The target is the ribonuclease VapC from Actinomycetota.

Target sequence: MLVVDASVVIGAITTSAHPVTELLAGDDDLHAPHLLDVEVDSALARLERHAVLEPGVVEAARVLFSVLPIERHAHASIADRAWEIRNNLSTYDASYVALAEALGAALVTSDRRLAEAPGNHADVVLVTA

Starting nanobody, numbered sequentially rather than by an antibody scheme: QVQLVETGGGLVQPGGSLRLSCTASGFISPHSIITWYRQAPGKQRELVAVIPMRPPVENYTDSVRGRFTISRDNTKNMVYLQMNSLKPEDTAVYYCNVIGDNSWGQGTQVTVSS

Predicted complex (target, then binder):
Amino acid sequence: MLVVDASVVIGAITTSAHPVTELLAGDDDLHAPHLLDVEVDSALARLERHAVLEPGVVEAARVLFSVLPIERHAHASIADRAWEIRNNLSTYDASYVALAEALGAALVTSDRRLAEAPGNHADVVLVTA
Amino acid sequence: QVQLVETGGGLVQPGGSLRLSCTASGFISPHSIITWYRQAPGKQRELVAVIPMRPPVENYTDSVRGRFTISRDNTKNMVYLQMNSLKPEDTAVYYCNVIGDNSWGQGTQVTVSS
């Protein structure tokens, strides 16, 4: 059972050989807050707008994202814990950490800052390209 | 690693149809996502269609939506791409693969020309 954040998902859907894609293809059940959907679209829109990714690549990424078997969780289920750690993490990162704590799951991220953040109780696994 | 072999390509006139086959050997994880990509000469490989193993709810890029259908037969370890209403711009080598596998087969050539 793994919680995945937007950094990992963006890597997996924009890079065909990204190491995290093998984790997503493994036997572990994947989880994220509903926030993931907004963060992925926001990141892809930004990358397209700044011409980092071509529109065709963004389309392919959104098509791939649509079929990833990631179970979504409502923010209300983790809101209080996310609020408690708001001073150590961004509100967005706190949501993923709070979900990982609630599920007793590892949080998989490619963001070193999140992996090294103090004050959370989740097991955080850093994945780099 | 799963070995995937593409067959069924050929020469066809505009408006015609072809059915591509992708034969898989070995174990496929229940989280595996099977893709069809294509690569035209001088262009980068591009996604065409995608189908997860479970549940098998497929999706397509806009350039082929409504014309191409991806399907799978898990009892035969096969994935198909039915291509209808073919256009000259569909001319490419077509590859099937598992997402995350950097090992590509030889592909199958599709040529749409009058």
């Amino acid at each position: 059972m793994l919680v995945v954040d937007a950094s990992v998902v963006i890597g997996a859907i924009t890079t065909s050989a990204h190491p995290v894609t093998e984790l997503l293809a493994g036997d572990d059940d994947l989880h994220a807050p509903h926030l993931l959907d907004v963060e992925v679209d926001s990141a892809l829109a930004r990358l397209e707008r700044h011409a980092v990714l071509e529109p065709g690549v963004v389309e392919a990424a959104r098509v791939l994202f649509s079929v990833l078997p990631i179970e979504r969780h409502a923010h209300a289920s983790i809101a209080d814990r996310a609020w408690e750690i708001r001073n150590n993490l961004s509100t967005y990162d706190a949501s993923y950490v709070a979900l990982a704590e609630a599920l007793g799951a590892a949080l998989v991220t490619s963001d070193r800052r999140l992996a090294e953040a103090p004050g959370n109780h989740a097991d955080v696994v850093l994945v780099t390209a | 690693q799963v070995q995937l072999v593409e067959t069924g390509g050929g020469l066809v006139q505009p408006g015609g149809s072809l059915r591509l086959s992708c034969t898989a050997s070995g174990f496929i994880s229940p989280h595996s996502i099977i893709t069809w990509y294509r690569q035209a000469p001088g262009k980068q490989r591009e996604l065409v269609a995608v189908i997860p193993m479970r549940p098998p709810v497929e999706n397509y890029t806009d350039s082929v939506r409504g014309r191409f259908t991806i399907s799978r037969d898990n009892t035969k370890n096969m994935v198909y791409l039915q291509m209808n209403s073919l256009k000259p711009e569909d001319t490419a080598v077509y590859y099937c693969n598992v997402i995350g596998d950097n090992s590509w087969g030889q592909g199958t050539q599709v040529t749409v020309s009058s």

Every structure and binding effect here comes from a prediction model, so each is a presumably reasonable guess and not a measurement.

What happens when the starting nanobody, our baseline, receives H31Y and T35R in CDR1? Its His31 grazes target Leu24, Gly26 and Asp27, while its Thr35 grazes target Leu64.

Prediction: Binding is much weaker, and the model finds no convincing placement for the candidate. A charged arginine may be unwelcome near Leu64, though either mutation could be responsible. The baseline stays.

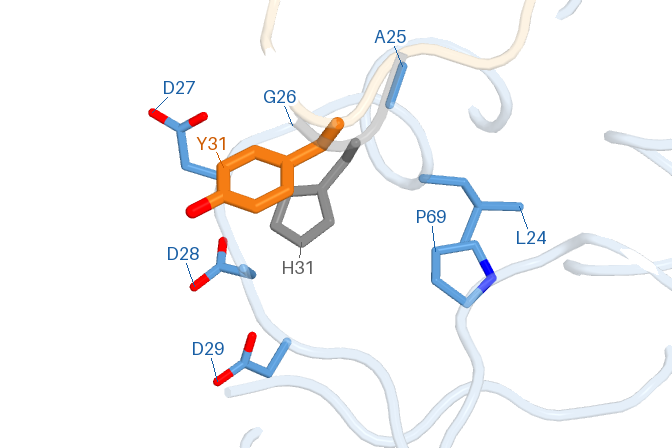
H31Y near target Leu24, Gly26 and Asp27, with the old side chain gray, the new one orange and target residues blue. These views use one predicted model apiece and draw its polar contacts as dashes; the text goes by what most predictions agree on, which may be fewer bonds.

How does the CDR1 pair P30A and I33R fare? Binder Pro30 has no consistent target contact, and Ile33 rests against target Val67.

Prediction: The candidate is far less likely to bind and has no reliable pose. Arginine would bring charge to a hydrophobic contact, and losing proline could loosen the loop, but the two effects cannot be separated.

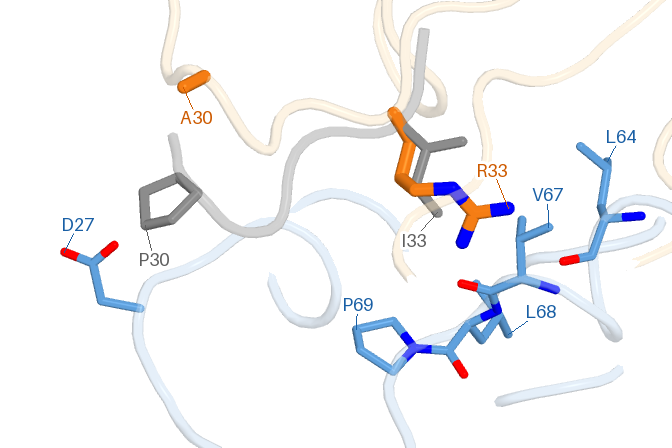
P30A and I33R, superimposed on the baseline, near target Asp27, Val67 and Leu68.

What about V50Y and P52V in CDR2, with I99N in CDR3? Binder Val50 and Pro52 both lean on target Val67, and Ile99 on target Leu64.

Prediction: Binding is about unchanged, but the nanobody docks differently. Its Tyr50 meets target Leu47 and Val52, its own Val52 has no steady partner, and its Asn99 touches target His50 and forms a backbone hydrogen bond with it. This says little about what the original site tolerates, and the baseline is kept.

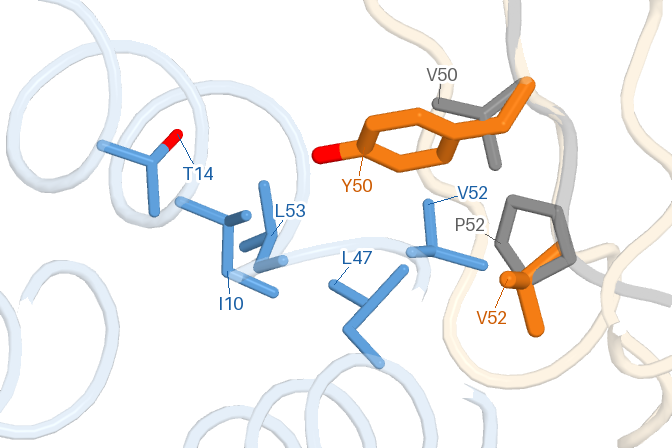
V50Y and P52V, with both binders superimposed, near target Leu47, Val52 and Leu53.

What does T35I do alone? The binder's Thr35, in CDR1, only brushes target Leu64.

Prediction: It makes little difference to binding and is not adopted. Ile35 still only brushes Leu64, and binder Leu47 loses its contact with that residue. The added hydrophobic surface apparently finds little to cover.

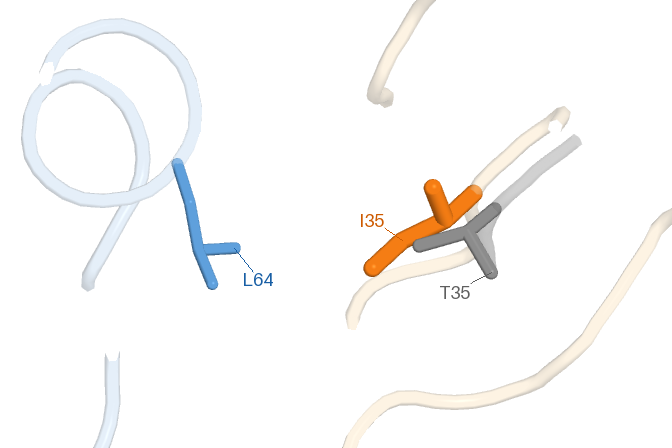
T35I beside target Leu64.

What follows from N59L in CDR2? Binder Asn59 lies against target Val63 and hydrogen-bonds to target Ser66.

Prediction: The mutation sharply diminishes binding, leaving no dependable pose. Leucine is close to asparagine in size, but its side chain cannot hydrogen-bond, so the lost link to Ser66 is a plausible cause.

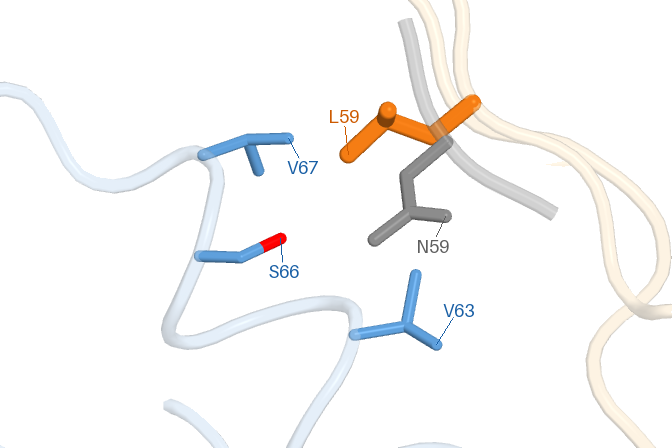
N59L with target Val63, Ser66 and Val67.

How does the nanobody respond to P52A? Its Pro52 ring, in CDR2, sits against target Val67.

Prediction: Binding becomes much weaker, and the model cannot place the candidate with confidence. Alanine is smaller than proline and changes the loop's backbone preferences, but without a reliable structure the cause remains open.

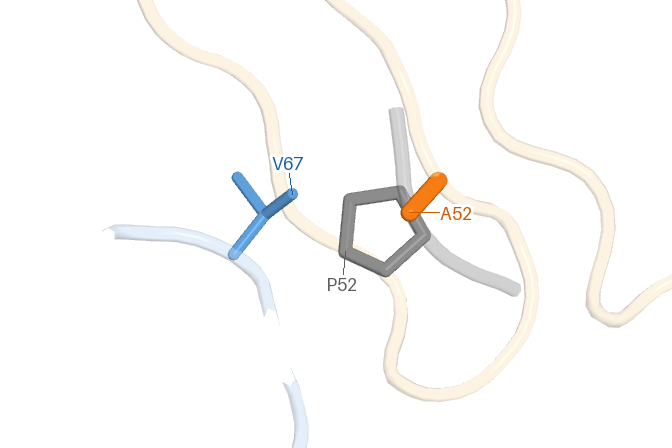
P52A beside target Val67.

And what of P52G, which replaces that same ring on target Val67 with glycine?

Prediction: Binding is weaker, again without a trustworthy pose, so Pro52 stays. Glycine offers no side chain to Val67 and makes the backbone more flexible. The contacts do not explain why it costs less than alanine.

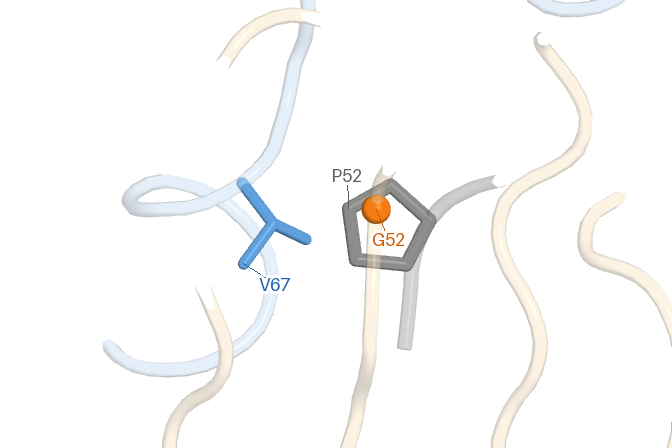
P52G beside target Val67.

What is the effect of I33K in CDR1 with I99V in CDR3? Binder Ile33 touches target Val67, and Ile99 touches target Leu64.

Prediction: This candidate is far less likely to bind, and no clear pose emerges. As with arginine earlier, a positive charge at position 33 may suit Val67 poorly, although the shortened side chain at 99 could also contribute.

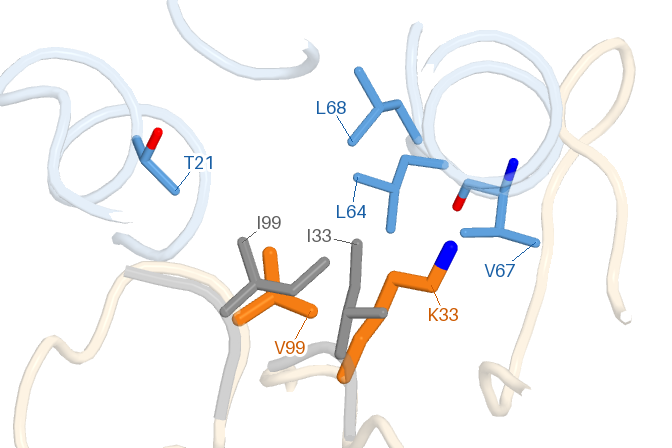
I33K and I99V, superimposed on the baseline, near target Leu64, Val67 and Leu68.

Where does N102F lead? Binder Asn102, in CDR3, contacts Ala17 in a target loop.

Prediction: Binding holds roughly steady, and the baseline stands. Phe102 keeps the Ala17 contact, and binder Ile33 now reaches target Leu68. The ring itself gains no new partner, which may be why its bulk adds nothing.

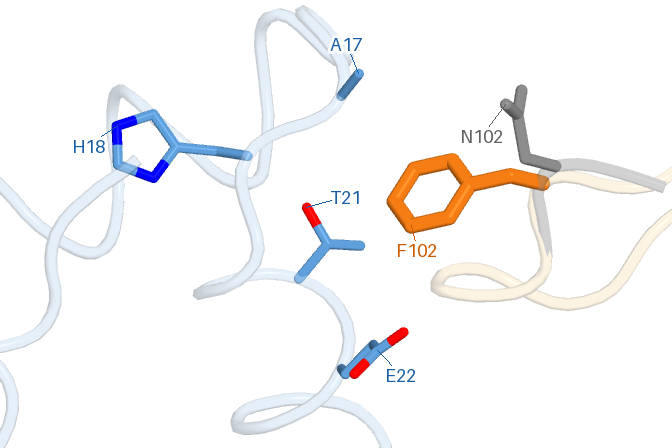
N102F near target Ala17, His18, Thr21 and Glu22.

How do V50T and P52Y act together? Both original CDR2 residues press against target Val67.

Prediction: Binding drops steeply, with no credible placement on the target. Threonine puts a hydroxyl into a nonpolar contact and tyrosine needs much more room than proline, so either might disturb the fit.

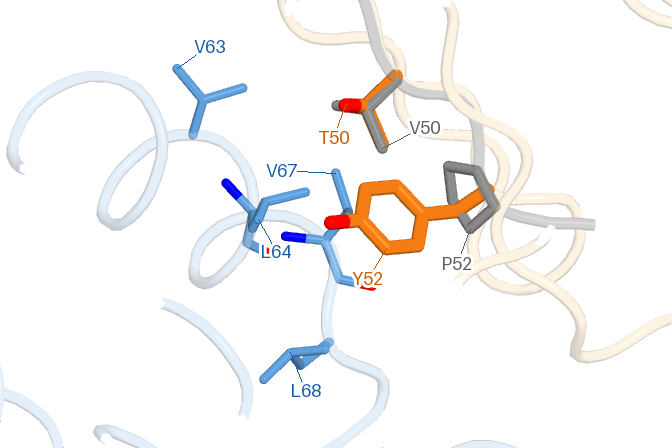
V50T and P52Y, superimposed on the baseline, near target Val63, Leu64 and Val67.

What does I99W do in CDR3? The binder's Ile99 lies against target Leu64.

Prediction: It greatly boosts binding, and this candidate becomes the baseline. Trp99 contacts target Ala12, Thr21, Leu24, Ala25, Leu64 and Leu68, while binder Ile33 also reaches Leu68. The broad indole ring appears to fill a mostly hydrophobic hollow between target helices that isoleucine touched only at one side.

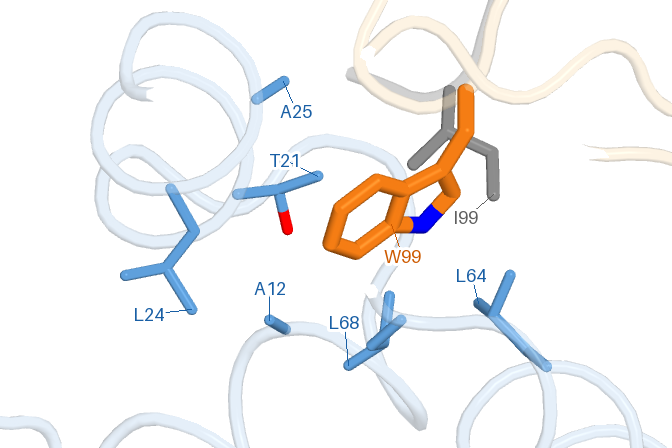
I99W among target Ala12, Thr21, Leu24, Ala25, Leu64 and Leu68.

With Trp99 in place, what comes of V57T and N59V in CDR2? Binder Val57 skims target Val67, while Asn59 touches target Val63 and hydrogen-bonds to Ser66.

Prediction: Binding is weaker. Thr57 still only skims Val67, and Val59 contacts Val63 and Val67 but has no bond to Ser66. That lost bond is the likelier explanation, though this pair alone cannot show it.

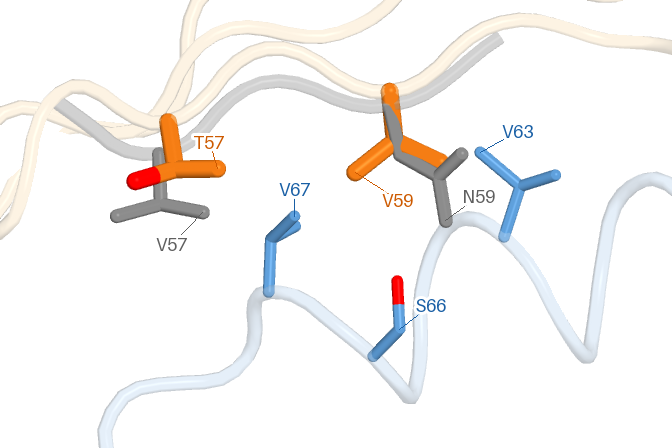
V57T and N59V with target Val63, Ser66 and Val67.

What happens with H31E in CDR1 and G100D in CDR3? In this baseline, binder His31 rests on target Asp27, and Gly100 lies lightly against target Thr21 and Glu22.

Prediction: The pair strongly diminishes binding. Glu31 merely grazes target Ala25 and Gly26, Asp100 grazes Thr21, and binder Trp99 loses Ala25. Both mutations add negative charge near acidic target residues, so repulsion is a reasonable inference, with neither singled out.

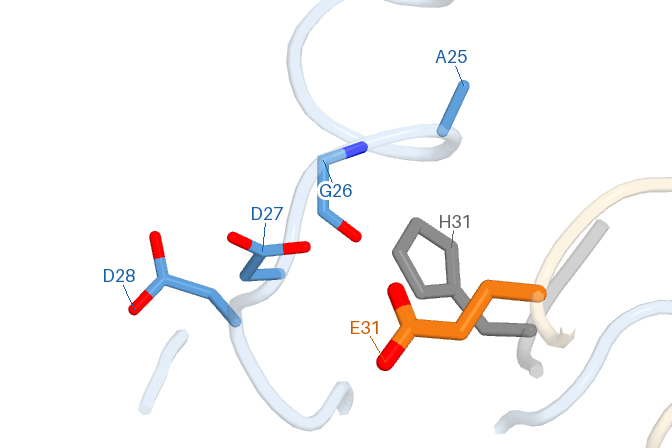
H31E near target Ala25, Gly26, Asp27 and Asp28.

How does N59V behave by itself? It replaces the binder asparagine that touches target Val63 and bonds to Ser66.

Prediction: The candidate is less likely to bind, so this mutation suffices for a loss without V57T. Val59 again meets Val63 and Val67. Together with the leucine result, this suggests that hydrophobic contact here does not make up for the hydrogen bond.

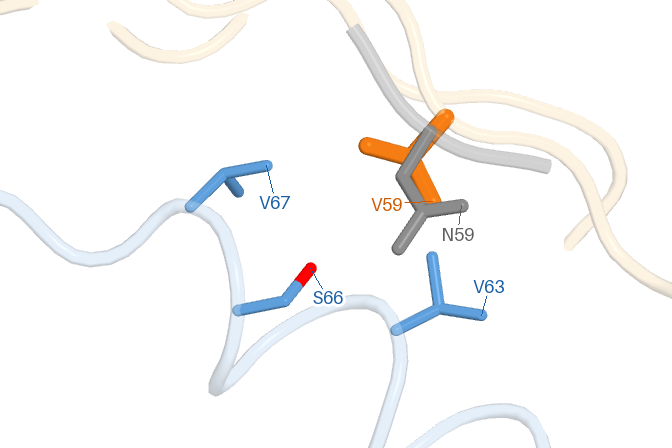
N59V with target Val63, Ser66 and Val67.

What do P52Q and R54S do in CDR2? Binder Pro52 sits on target Val67, and Arg54 has no lasting target contact.

Prediction: Binding is stronger, and both mutations enter the baseline. Gln52 only brushes target Val67 and Pro69, and Ser54 has no steady contact, so the contacts do not explain the gain. Neither mutation can take the credit alone, but proline is evidently replaceable in this setting.

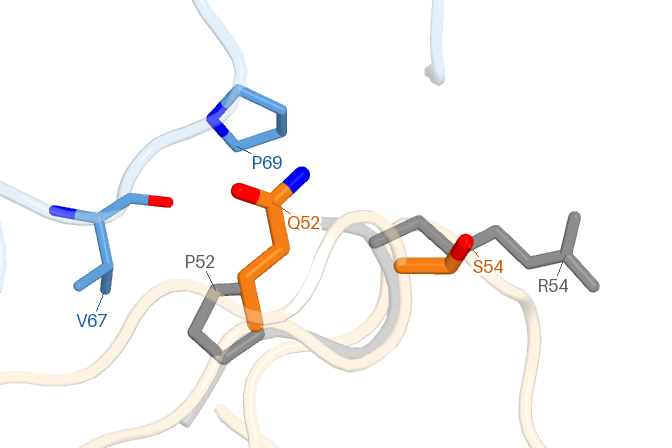
P52Q and R54S near target Val67 and Pro69.

How about V50A with N59D, also in CDR2? Binder Val50 now touches target Val63 and Val67, and Asn59 touches Val63 while bonding to Ser66.

Prediction: Binding is essentially the same, and neither mutation is kept. Ala50 retains only Val67, while Asp59 contacts Val63 and Ser66 and preserves the hydrogen bond. In the framework, binder Leu47 gains target Leu64, and binder Asp62 stops resting on target Glu59. Aspartate is probably tolerated because, unlike leucine or valine, it can still bond to serine.

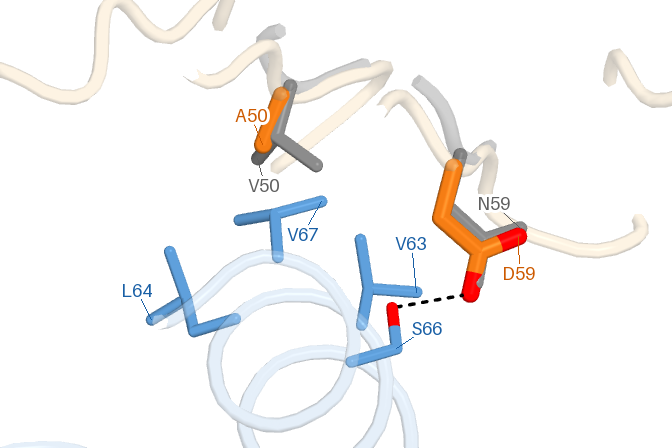
V50A and N59D with target Val63, Leu64, Ser66 and Val67.

What does V57I bring? The binder's Val57, in CDR2, makes glancing contact with target Ser66 and Val67.

Prediction: There is no appreciable change in binding, and the baseline remains. Ile57 makes the same glancing contacts, suggesting that an extra carbon has little to do at this edge of the interface.

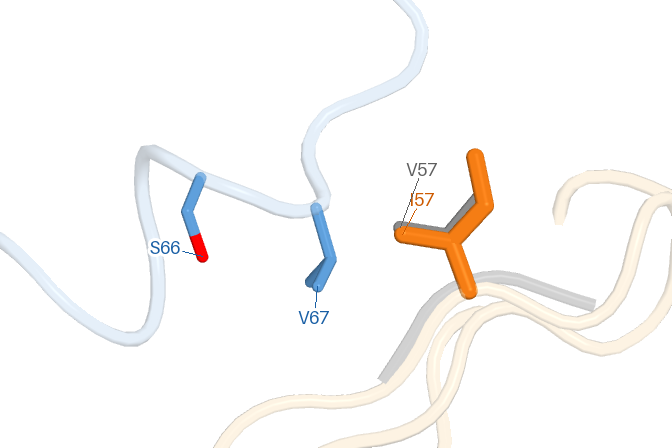
V57I near target Ser66 and Val67.

What results from H31K and I33V in CDR1, with E58T in CDR2? Binder His31 now lies on target Asp28, Ile33 on Val67 and Leu68, and Glu58 just brushes Val67.

Prediction: The candidate is more likely to bind and becomes the baseline. Lys31 contacts target Asp28 and Pro69, Val33 keeps both hydrophobic partners, and Thr58 still brushes Val67. Binder Val50 also gains target Leu64. Adding a positive charge and removing a negative one may suit this acidic target, but no mutation is tested separately.

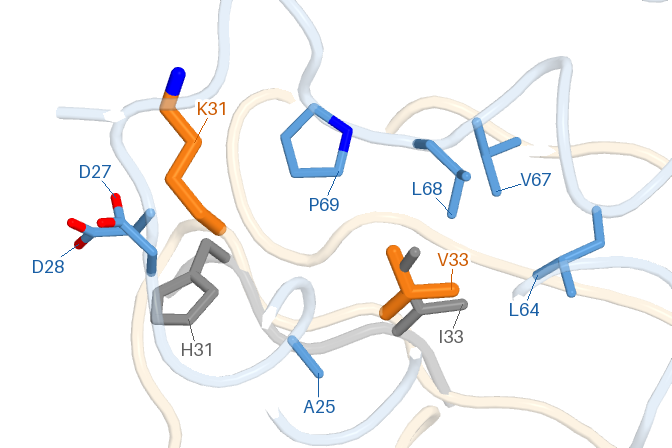
H31K and I33V near target Asp28, Val67, Leu68 and Pro69.

The best design overall carries H31K, I33V, P52Q, R54S, E58T and I99W. Its predicted binding is much stronger than that of the starting nanobody, and its interface is modelled with confidence.

Final sequence: QVQLVETGGGLVQPGGSLRLSCTASGFISPKSVITWYRQAPGKQRELVAVIQMSPPVTNYTDSVRGRFTISRDNTKNMVYLQMNSLKPEDTAVYYCNVWGDNSWGQGTQVTVSS

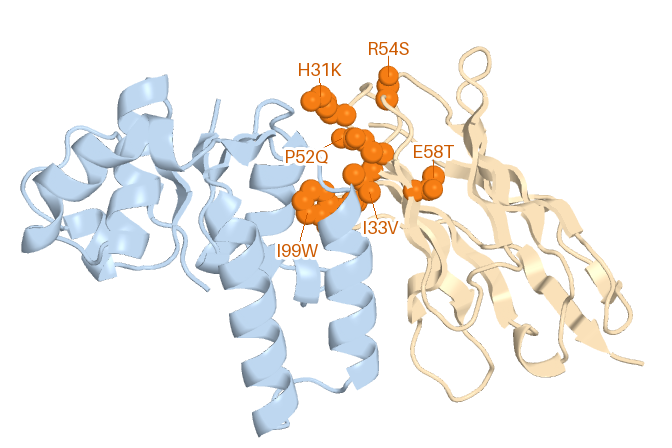
The final complex, with the target pale blue, the binder pale orange and side chains that differ from the start shown as orange spheres.

The predictions favor a binder that covers the hydrophobic patch formed by target Ala60, Val63, Leu64, Val67 and Leu68. The clearest preference is for tryptophan at binder position 99, which reaches from Leu64 and Leu68 across to Ala12, Thr21, Leu24 and Ala25, and in the final model also hydrogen-bonds to the Ala12 backbone. Aliphatic side chains at binder positions 33, 47 and 50 cover the rest of the patch.

Around that core, the model favors a hydrogen-bonding residue at binder position 59, asparagine or possibly aspartate, for target Ser66. Lysine at 31 appears to suit the acidic loop around target Asp28. Binder Asn102 touches target Ala17 and bonds to Glu22, while framework Thr61 and Asp62 meet target Glu59, the latter through a backbone hydrogen bond despite the like charges.

The changes to avoid, by these predictions, are leucine or valine at binder position 59 and alanine or glycine at 52. Positive charge at 33 or 35 and negative charge at 31 or 100 also look unfavorable, though these appear only alongside other mutations. Extra hydrophobic bulk at 35, 57 or 102 brings no predicted gain.